# Fitting a Minibinder to a Bacterial NYN Domain

This site on a bacterial NYN domain-containing protein poses a mixed chemical problem. Nonpolar target residues lie between an acidic patch and a helix rich in charged side chains. A binder must cover the oily surface while compensating any charged groups it takes out of water.

Target sequence: MAYLIDGNNLLGHIAPQELRERSGRDGLVVRLLAFQRVTRARIHLVFDGNPEPTPTDVPVNPKFTIHFPGEGQSADDVIRDMIGRQTDRRRFFVVSSDRAIREMAKKSGLEPVKSEAFAAELKTAIKEGKKRRELEKRTETPSPLEIDLWGEVFRSKP

Starting minibinder, 69 residues: MKEEFLKIYKEVKELYEKKKVKSGSKLSFSFQYIRAEYLEDIENGEATDEEKKIAIEILKDLKEDLKKL

In silico complex, binder last:
Amino acid sequence: MAYLIDGNNLLGHIAPQELRERSGRDGLVVRLLAFQRVTRARIHLVFDGNPEPTPTDVPVNPKFTIHFPGEGQSADDVIRDMIGRQTDRRRFFVVSSDRAIREMAKKSGLEPVKSEAFAAELKTAIKEGKKRRELEKRTETPSPLEIDLWGEVFRSKP
Amino acid sequence: MKEEFLKIYKEVKELYEKKKVKSGSKLSFSFQYIRAEYLEDIENGEATDEEKKIAIEILKDLKEDLKKL
């Protein structure tokens, strides 16, 4: 299964104060990594604006990419383009509470999911992932898989 | 342990901000991990004593890493 996520819309629903923070987008990425670990889903996360100094597509892991608009584009333009490129539309979810985005997904045979509904799925996945780590008797650090994922994506700092 | 957590969380948050930890960095993701997995549950009284111990130890490690930055 795959998720195309309107990142600013989703973050605005789950933690609106984090939208204003320098690294608040990293908090959504962490939450989505926990979701991916439980669900094994492919994730396309779209944000407005580019952070320094990255290109328009930032791979987090082989199944998780962050997309930013290019020059003259909006996040909506990126989402529309990605919806139009999908060849396997089964179990492909588009996460946003924006009506225009949900209608576009529906017209293209993709499944629209409201940000509020997805926020509940995120919270459940985070709790399940935390419970799993406790059963594995991890006390101080993320699991080895989570450490490896973080190491693969972010090479600039320890 | 809730008060101990909130004290060290505040200390780490202030150091994190002072050091201007970059978005996308390992230190940024470590800090955000505490927010995503522990902060809300601890604030709401929903975290177990074991979860609070784990979160405090992660914050202690993160504090030391931030000092090296």

The binder's helix 2 lies across target D26, V30 and R31. Helix 1 and the following loop meet target S23 and D26, while helix 3 approaches target K130 and E134. Every structure and binding outcome described here is computed, not measured.

## The central helix and its flanks

The first mutant combines F to I at position 29, S to R at position 30 and Y to F at position 38, and is predicted to bind far more loosely than the starting design. Binder F29 rests against target D26, V29, V30 and W150; isoleucine trades V29 and W150 for V153. Binder R30 gains contacts with target V153 and the S156 backbone, while position 38 loses only a glancing touch. The binder shifts, and its Y33 leaves target V30. Losing the ring at 29 may be the main cost, but the substitutions cannot be separated.

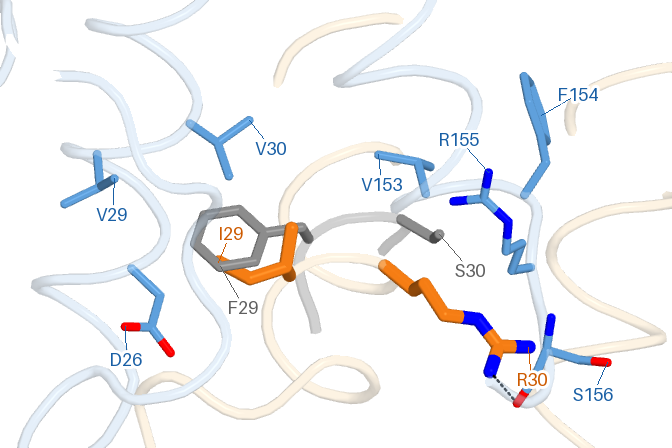
F to I at 29 and S to R at 30 near target V30, V153 and S156, with old side chains gray, new ones orange and target residues blue. Only one of the repeated predictions is pictured each time, with dashes for its possible hydrogen bonds; some don't hold up in repeat predictions, and the text doesn't count them.

For K to R at position 22, E to A at position 51 and I to E at position 54, the prediction reads as a loss in affinity. Binder E51 gives up its salt bridge to target K130, and position 54 leaves target T139. None of the new side chains finds a lasting partner.

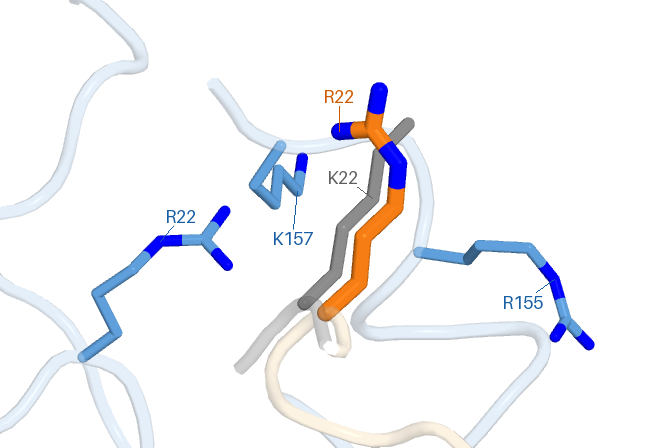
K to R at binder position 22, near target R22, R155 and K157.

Combining E to D at position 37, E to V at position 46 and E to D at position 51 seems to hurt modelled binding greatly. Both aspartates keep their salt bridges, but position 37 loses a backbone hydrogen bond with target K130, and position 46 no longer brushes target K127. The shorter acids may hold their partners only by displacing the binder.

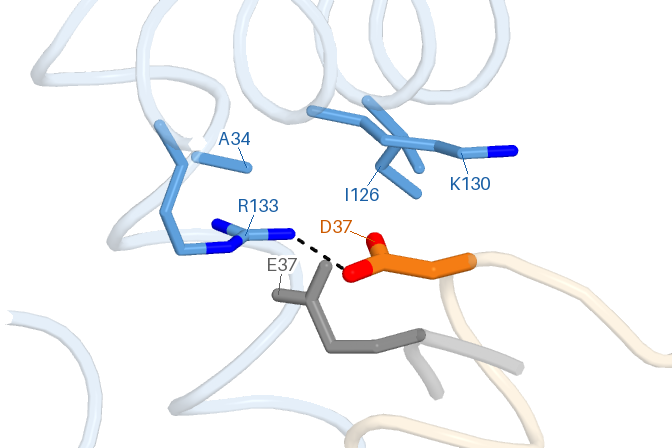
E to D at 37, near target K130 and R133.

Per the model, binding moves downward after Y to F at position 33, R to K at position 35 and I to V at position 58. Without its hydroxyl, binder residue 33 cannot hydrogen bond to target R133; it also leaves target P142, though it still covers V30. Binder K35 pairs with target E18 as well as E21, apparently without making up the difference.

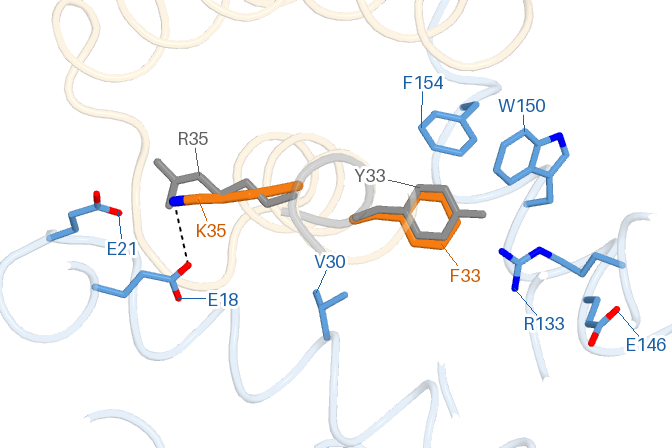
Y to F at 33 and R to K at 35, near target E18, E21, V30 and R133.

If Y to R at position 33, R to Y at position 35 and D to W at position 41 are engineered in, the target is expected to find a far looser partner. The original residues supply packing against target V30 and salt bridges to target E21 and K130. The mutant cannot be placed reliably, so its contacts are unknown.

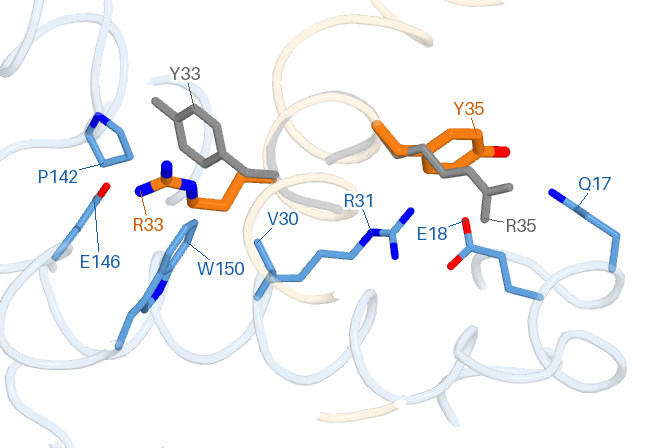
Y to R at 33 and R to Y at 35, laid onto the earlier pose near target E18, V30 and W150.

The predicted verdict on F to A at position 29, E to L at position 50 and E to M at position 57 is much worse. No dependable arrangement emerges. Of these positions, only 29 starts with steady target contacts, which suggests that a methyl group cannot fill the space of its ring.

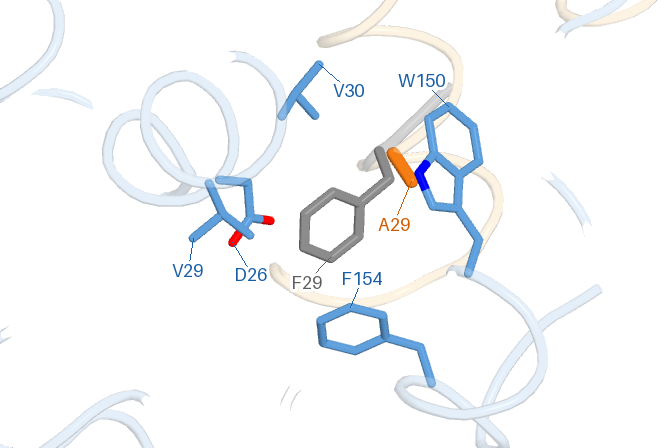
F to A at 29, laid onto the earlier pose near target V29, V30 and W150.

## The ends of helix 2 and neighboring helices

Introducing Y to V at position 16, S to L at position 28 and S to G at position 30 likely makes the modelled binder looser than the best design so far, still the starting sequence. Hydrogen bonds from binder Y16 to target S23 and from binder S28 to target D26 disappear. Leucine touches both partners, but its side chain cannot hydrogen bond. The shifted binder gains packing elsewhere while its Y33 leaves target V30.

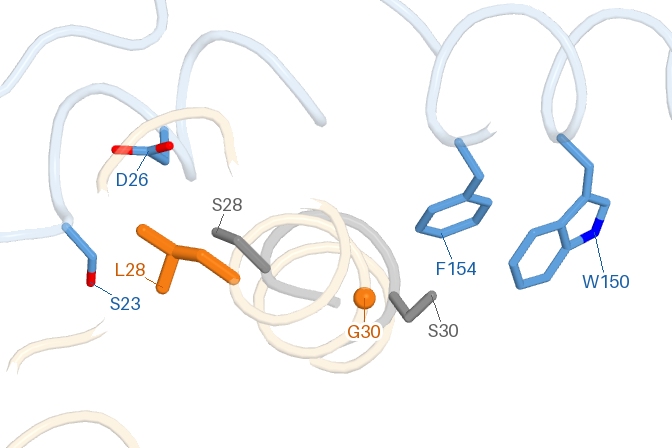
S to L at 28 and S to G at 30, near target S23, D26 and F154.

A to I at position 36, E to L at position 37 and L to Y at position 69 probably make no real difference to computed affinity. Binder I36 extends its reach from target R31 to G27 and V30, and binder L37 exchanges a salt bridge with target R133 for packing against I126. Binder Y69 stays uninvolved, and binder R35 loses target E21. Added packing may roughly offset the lost ion pairs.

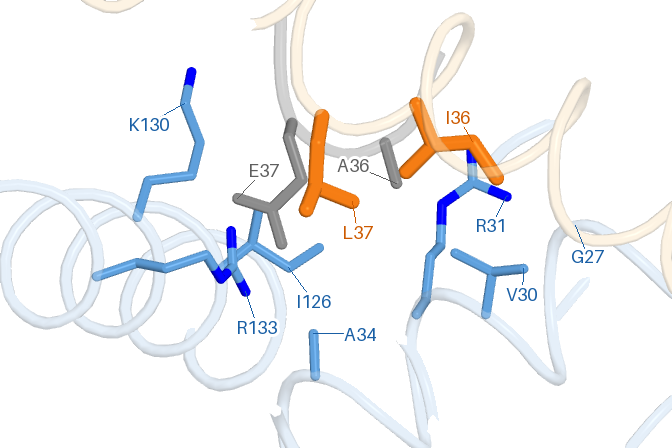
A to I at 36 and E to L at 37, near target V30, R31 and I126.

Together, S to T at position 30, E to M at position 37 and I to T at position 54 seem not to matter for predicted binding. Binder T30 meets target W150. Methionine gives up the salt bridge to target R133 and lies against A34, I126 and K130, while position 54 loses target T139. The starting design is retained.

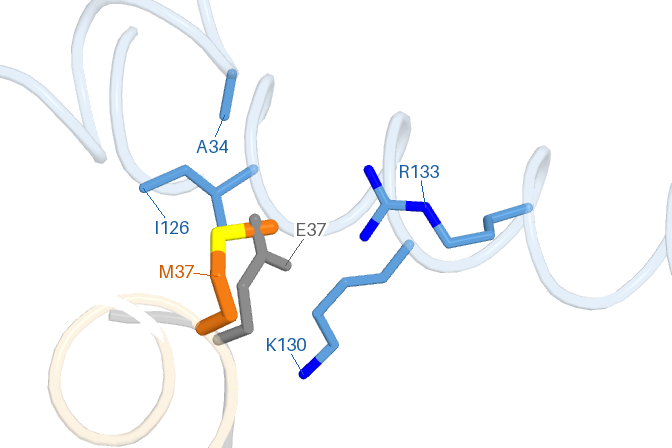
E to M at 37, near target A34, I126, K130 and R133.

Modelled binding moves upward with S to T at position 30, E to M at position 37 and E to F at position 50. Binder M37 again meets target A34 and I126, while T30 only grazes target F154. Binder E50 has no steady partner, but F50 lies against target E134 and K137, whose methylene groups can support a ring. The previous mutant shares the first two substitutions, so the advantage presumably comes from adding F50, keeping I54, or both. All three substitutions carry forward.

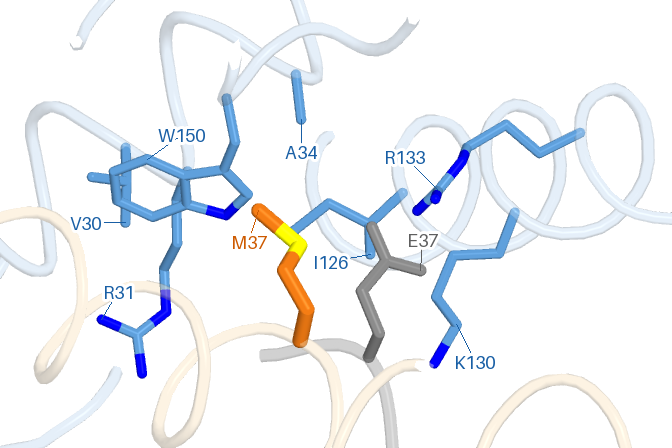
E to M at 37, near target V30, A34, I126 and K130.

## The loop and the packing face

With G to Y at position 24, Y to D at position 33 and M to I at position 37, the target is predicted to find a much looser partner than the best design so far. The complex has no trustworthy geometry. Tyrosine may distort the loop where binder G24 makes a backbone hydrogen bond to target D26, and aspartate puts a charge in place of a ring now resting on target W150.

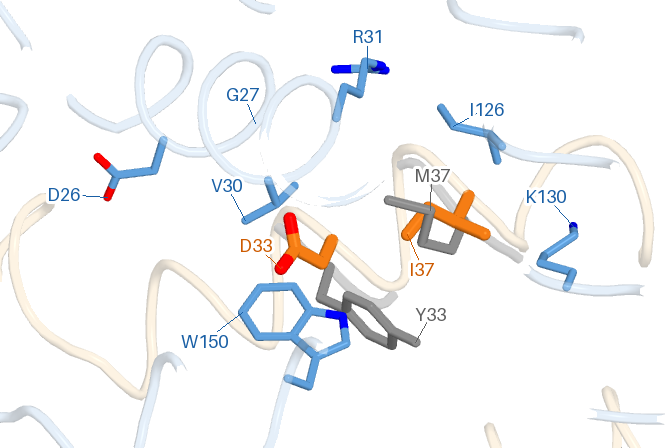
Y to D at 33 and M to I at 37, laid onto the earlier pose near target V30, I126 and W150.

In a word, the prediction for Y to F at position 16, F to I at position 29 and F to E at position 50 is worse. Position 16 loses its hydrogen bond to target S23. Binder I29 leaves target D26, V29 and V30 for V58, and the restored E50 only skims target K137. A new salt bridge from binder E46 to target K127 appears insufficient compensation.

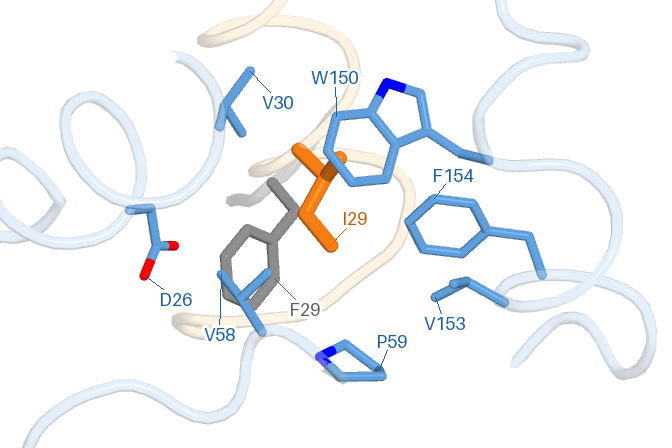
F to I at 29, near target D26, V30, V58 and F154.

A to Y at position 36, E to Y at position 51 and E to M at position 57 are predicted to make the binder far looser. Its placement becomes uncertain. Binder A36 sits against target R31, where tyrosine may be too bulky, and position 51 loses the charge that pairs with target K130.

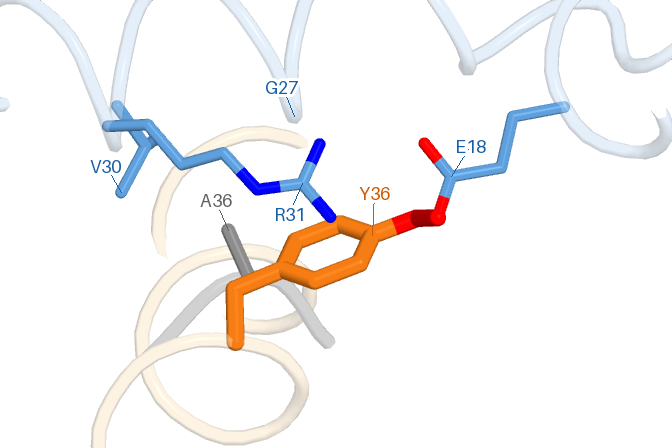
A to Y at 36, near target G27, V30 and R31.

## The acidic patch and the charged helix

The computed reading of Y to H at position 33, R to V at position 35 and E to K at position 51 is a large loss in affinity. There is no reliable structure to inspect. However, valine cannot reproduce the salt bridges from binder R35 to target E18 and E21, and lysine would face a like charge at target K130.

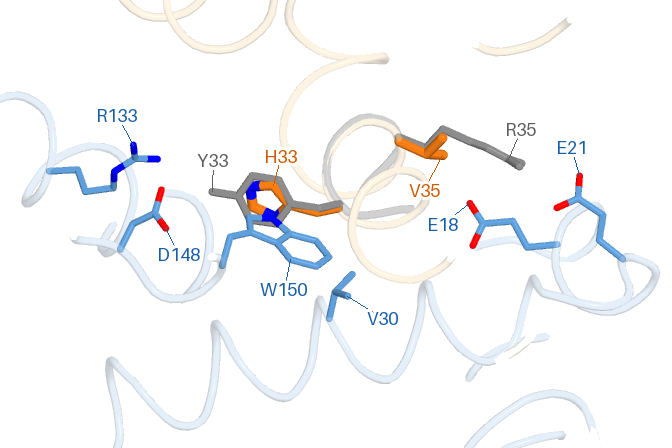
Y to H at 33 and R to V at 35, laid onto the earlier pose near target E18, E21 and W150.

S to G at position 28, Q to F at position 32 and A to G at position 36 seem to hurt predicted binding severely. The binder finds no convincing position. The side chains that hydrogen bond to target D26 and S23 are gone from 28 and 32, and two glycines may destabilize helix 2.

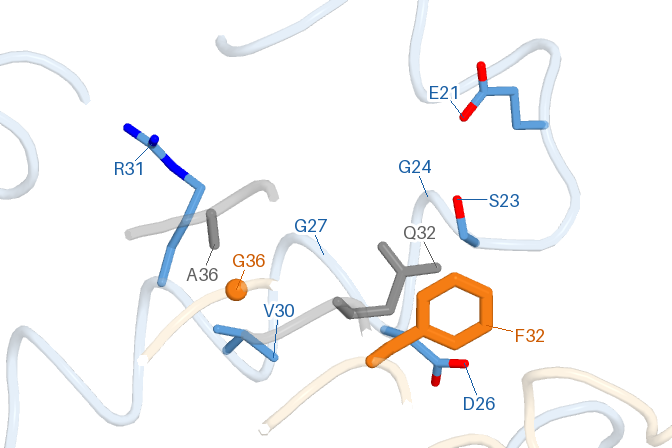
Q to F at 32 and A to G at 36, near target S23, D26, G27 and R31.

After Y to F at position 16, Q to M at position 32 and I to E at position 54, modelled binding rises. Binder F16 and M32 replace hydrogen bonds to target S23 with packing, and the flexible methionine reaches target E18 while keeping D26 and G27. Binder I54 scarcely reaches target R133, whereas E54 forms a salt bridge with it, although binder E51 loses its bridge to target K130. E54 finds no partner in the second mutant, so its value probably depends on context. All three substitutions are kept.

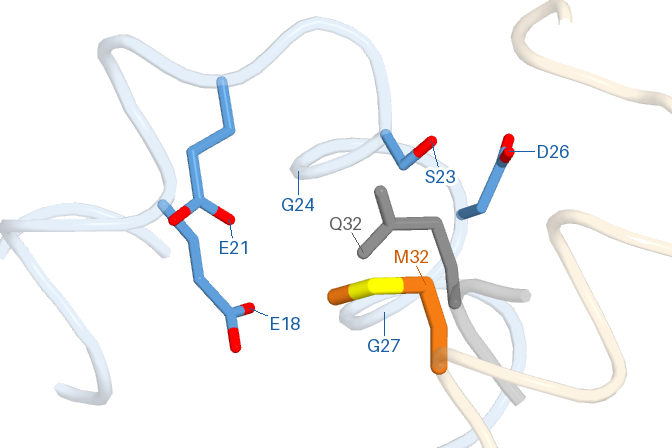
Q to M at 32, near target E18, S23, D26 and G27.

If S to V at position 28, F to V at position 29 and R to F at position 35 are added, the target is expected to meet a far looser partner. Position 28 loses hydrogen bonds to target S23 and D26, and position 35 loses its salt bridges. The binder shifts, and its residue 29 moves from the patch around target V30 to I147 and W150.

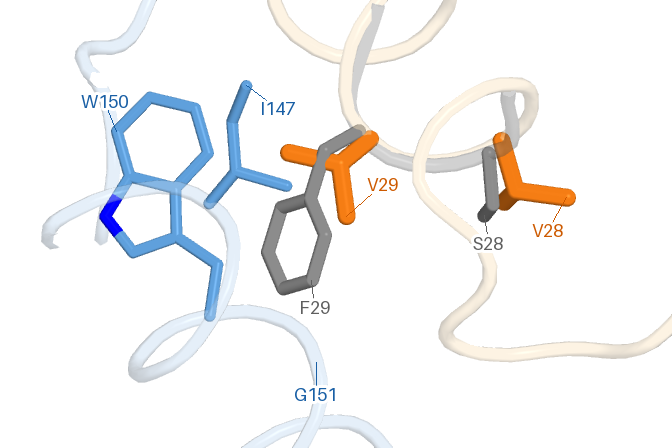
S to V at 28 and F to V at 29, with the old binder laid onto the new pose near target I147, W150 and G151.

Summed up briefly, F to I at position 29, R to K at position 35 and F to D at position 50 give much worse predicted binding. Binder K35 preserves the salt bridges, but I29 loses target V29. Binder D50 abandons the ring's packing and may be repelled by target E134. These modest contact changes only partly explain so large a drop.

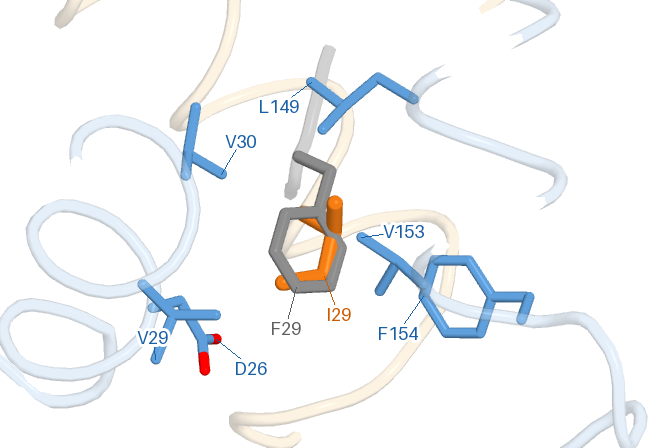
F to I at 29, near target D26, V29, V30 and V153.

## The whole interface

The best design overall is predicted to bind far better than the start. It carries Y to F at position 16, S to T at 30, Q to M at 32, E to M at 37, E to F at 50 and I to E at 54.

Final sequence: MKEEFLKIYKEVKELFEKKKVKSGSKLSFTFMYIRAMYLEDIENGEATDFEKKEAIEILKDLKEDLKKL

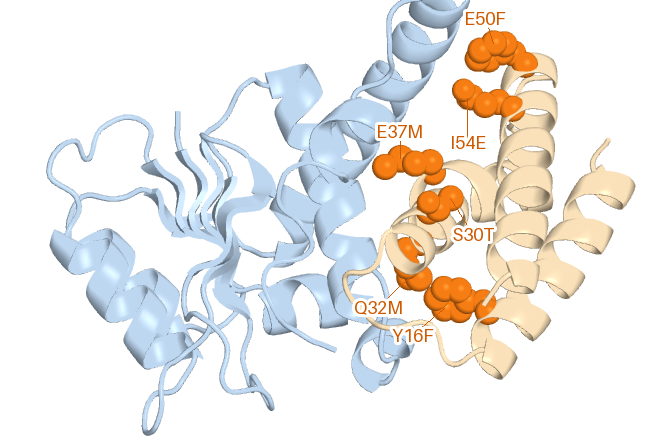
The final complex, with the target pale blue, the binder pale orange and side chains that differ from the start as orange spheres.

Because substitutions come in groups, the preferences at single positions are inferences. The predictions favor an aromatic center, with binder F29 and Y33 over target V30. Around it they favor serine at 28 and glycine at 24 to hydrogen bond with target D26, and arginine at 35 to pair with target E18 and E21. Flexible nonpolar chains suit positions 32 and 37. Along the target's charged helix, the favored design offers an acid at 41 for K130, a ring at 50 for E134 and K137, and an acid at 54 for R133.

Every mutant that replaces binder S28, F29, Y33, R35 or E51 fares worse in prediction, even when the replacement is conservative. Position 36 accepts alanine or isoleucine, but the predictions argue against glycine or tyrosine there. Overall, they favor adding contacts at the margins while preserving the central rings and their polar neighbors.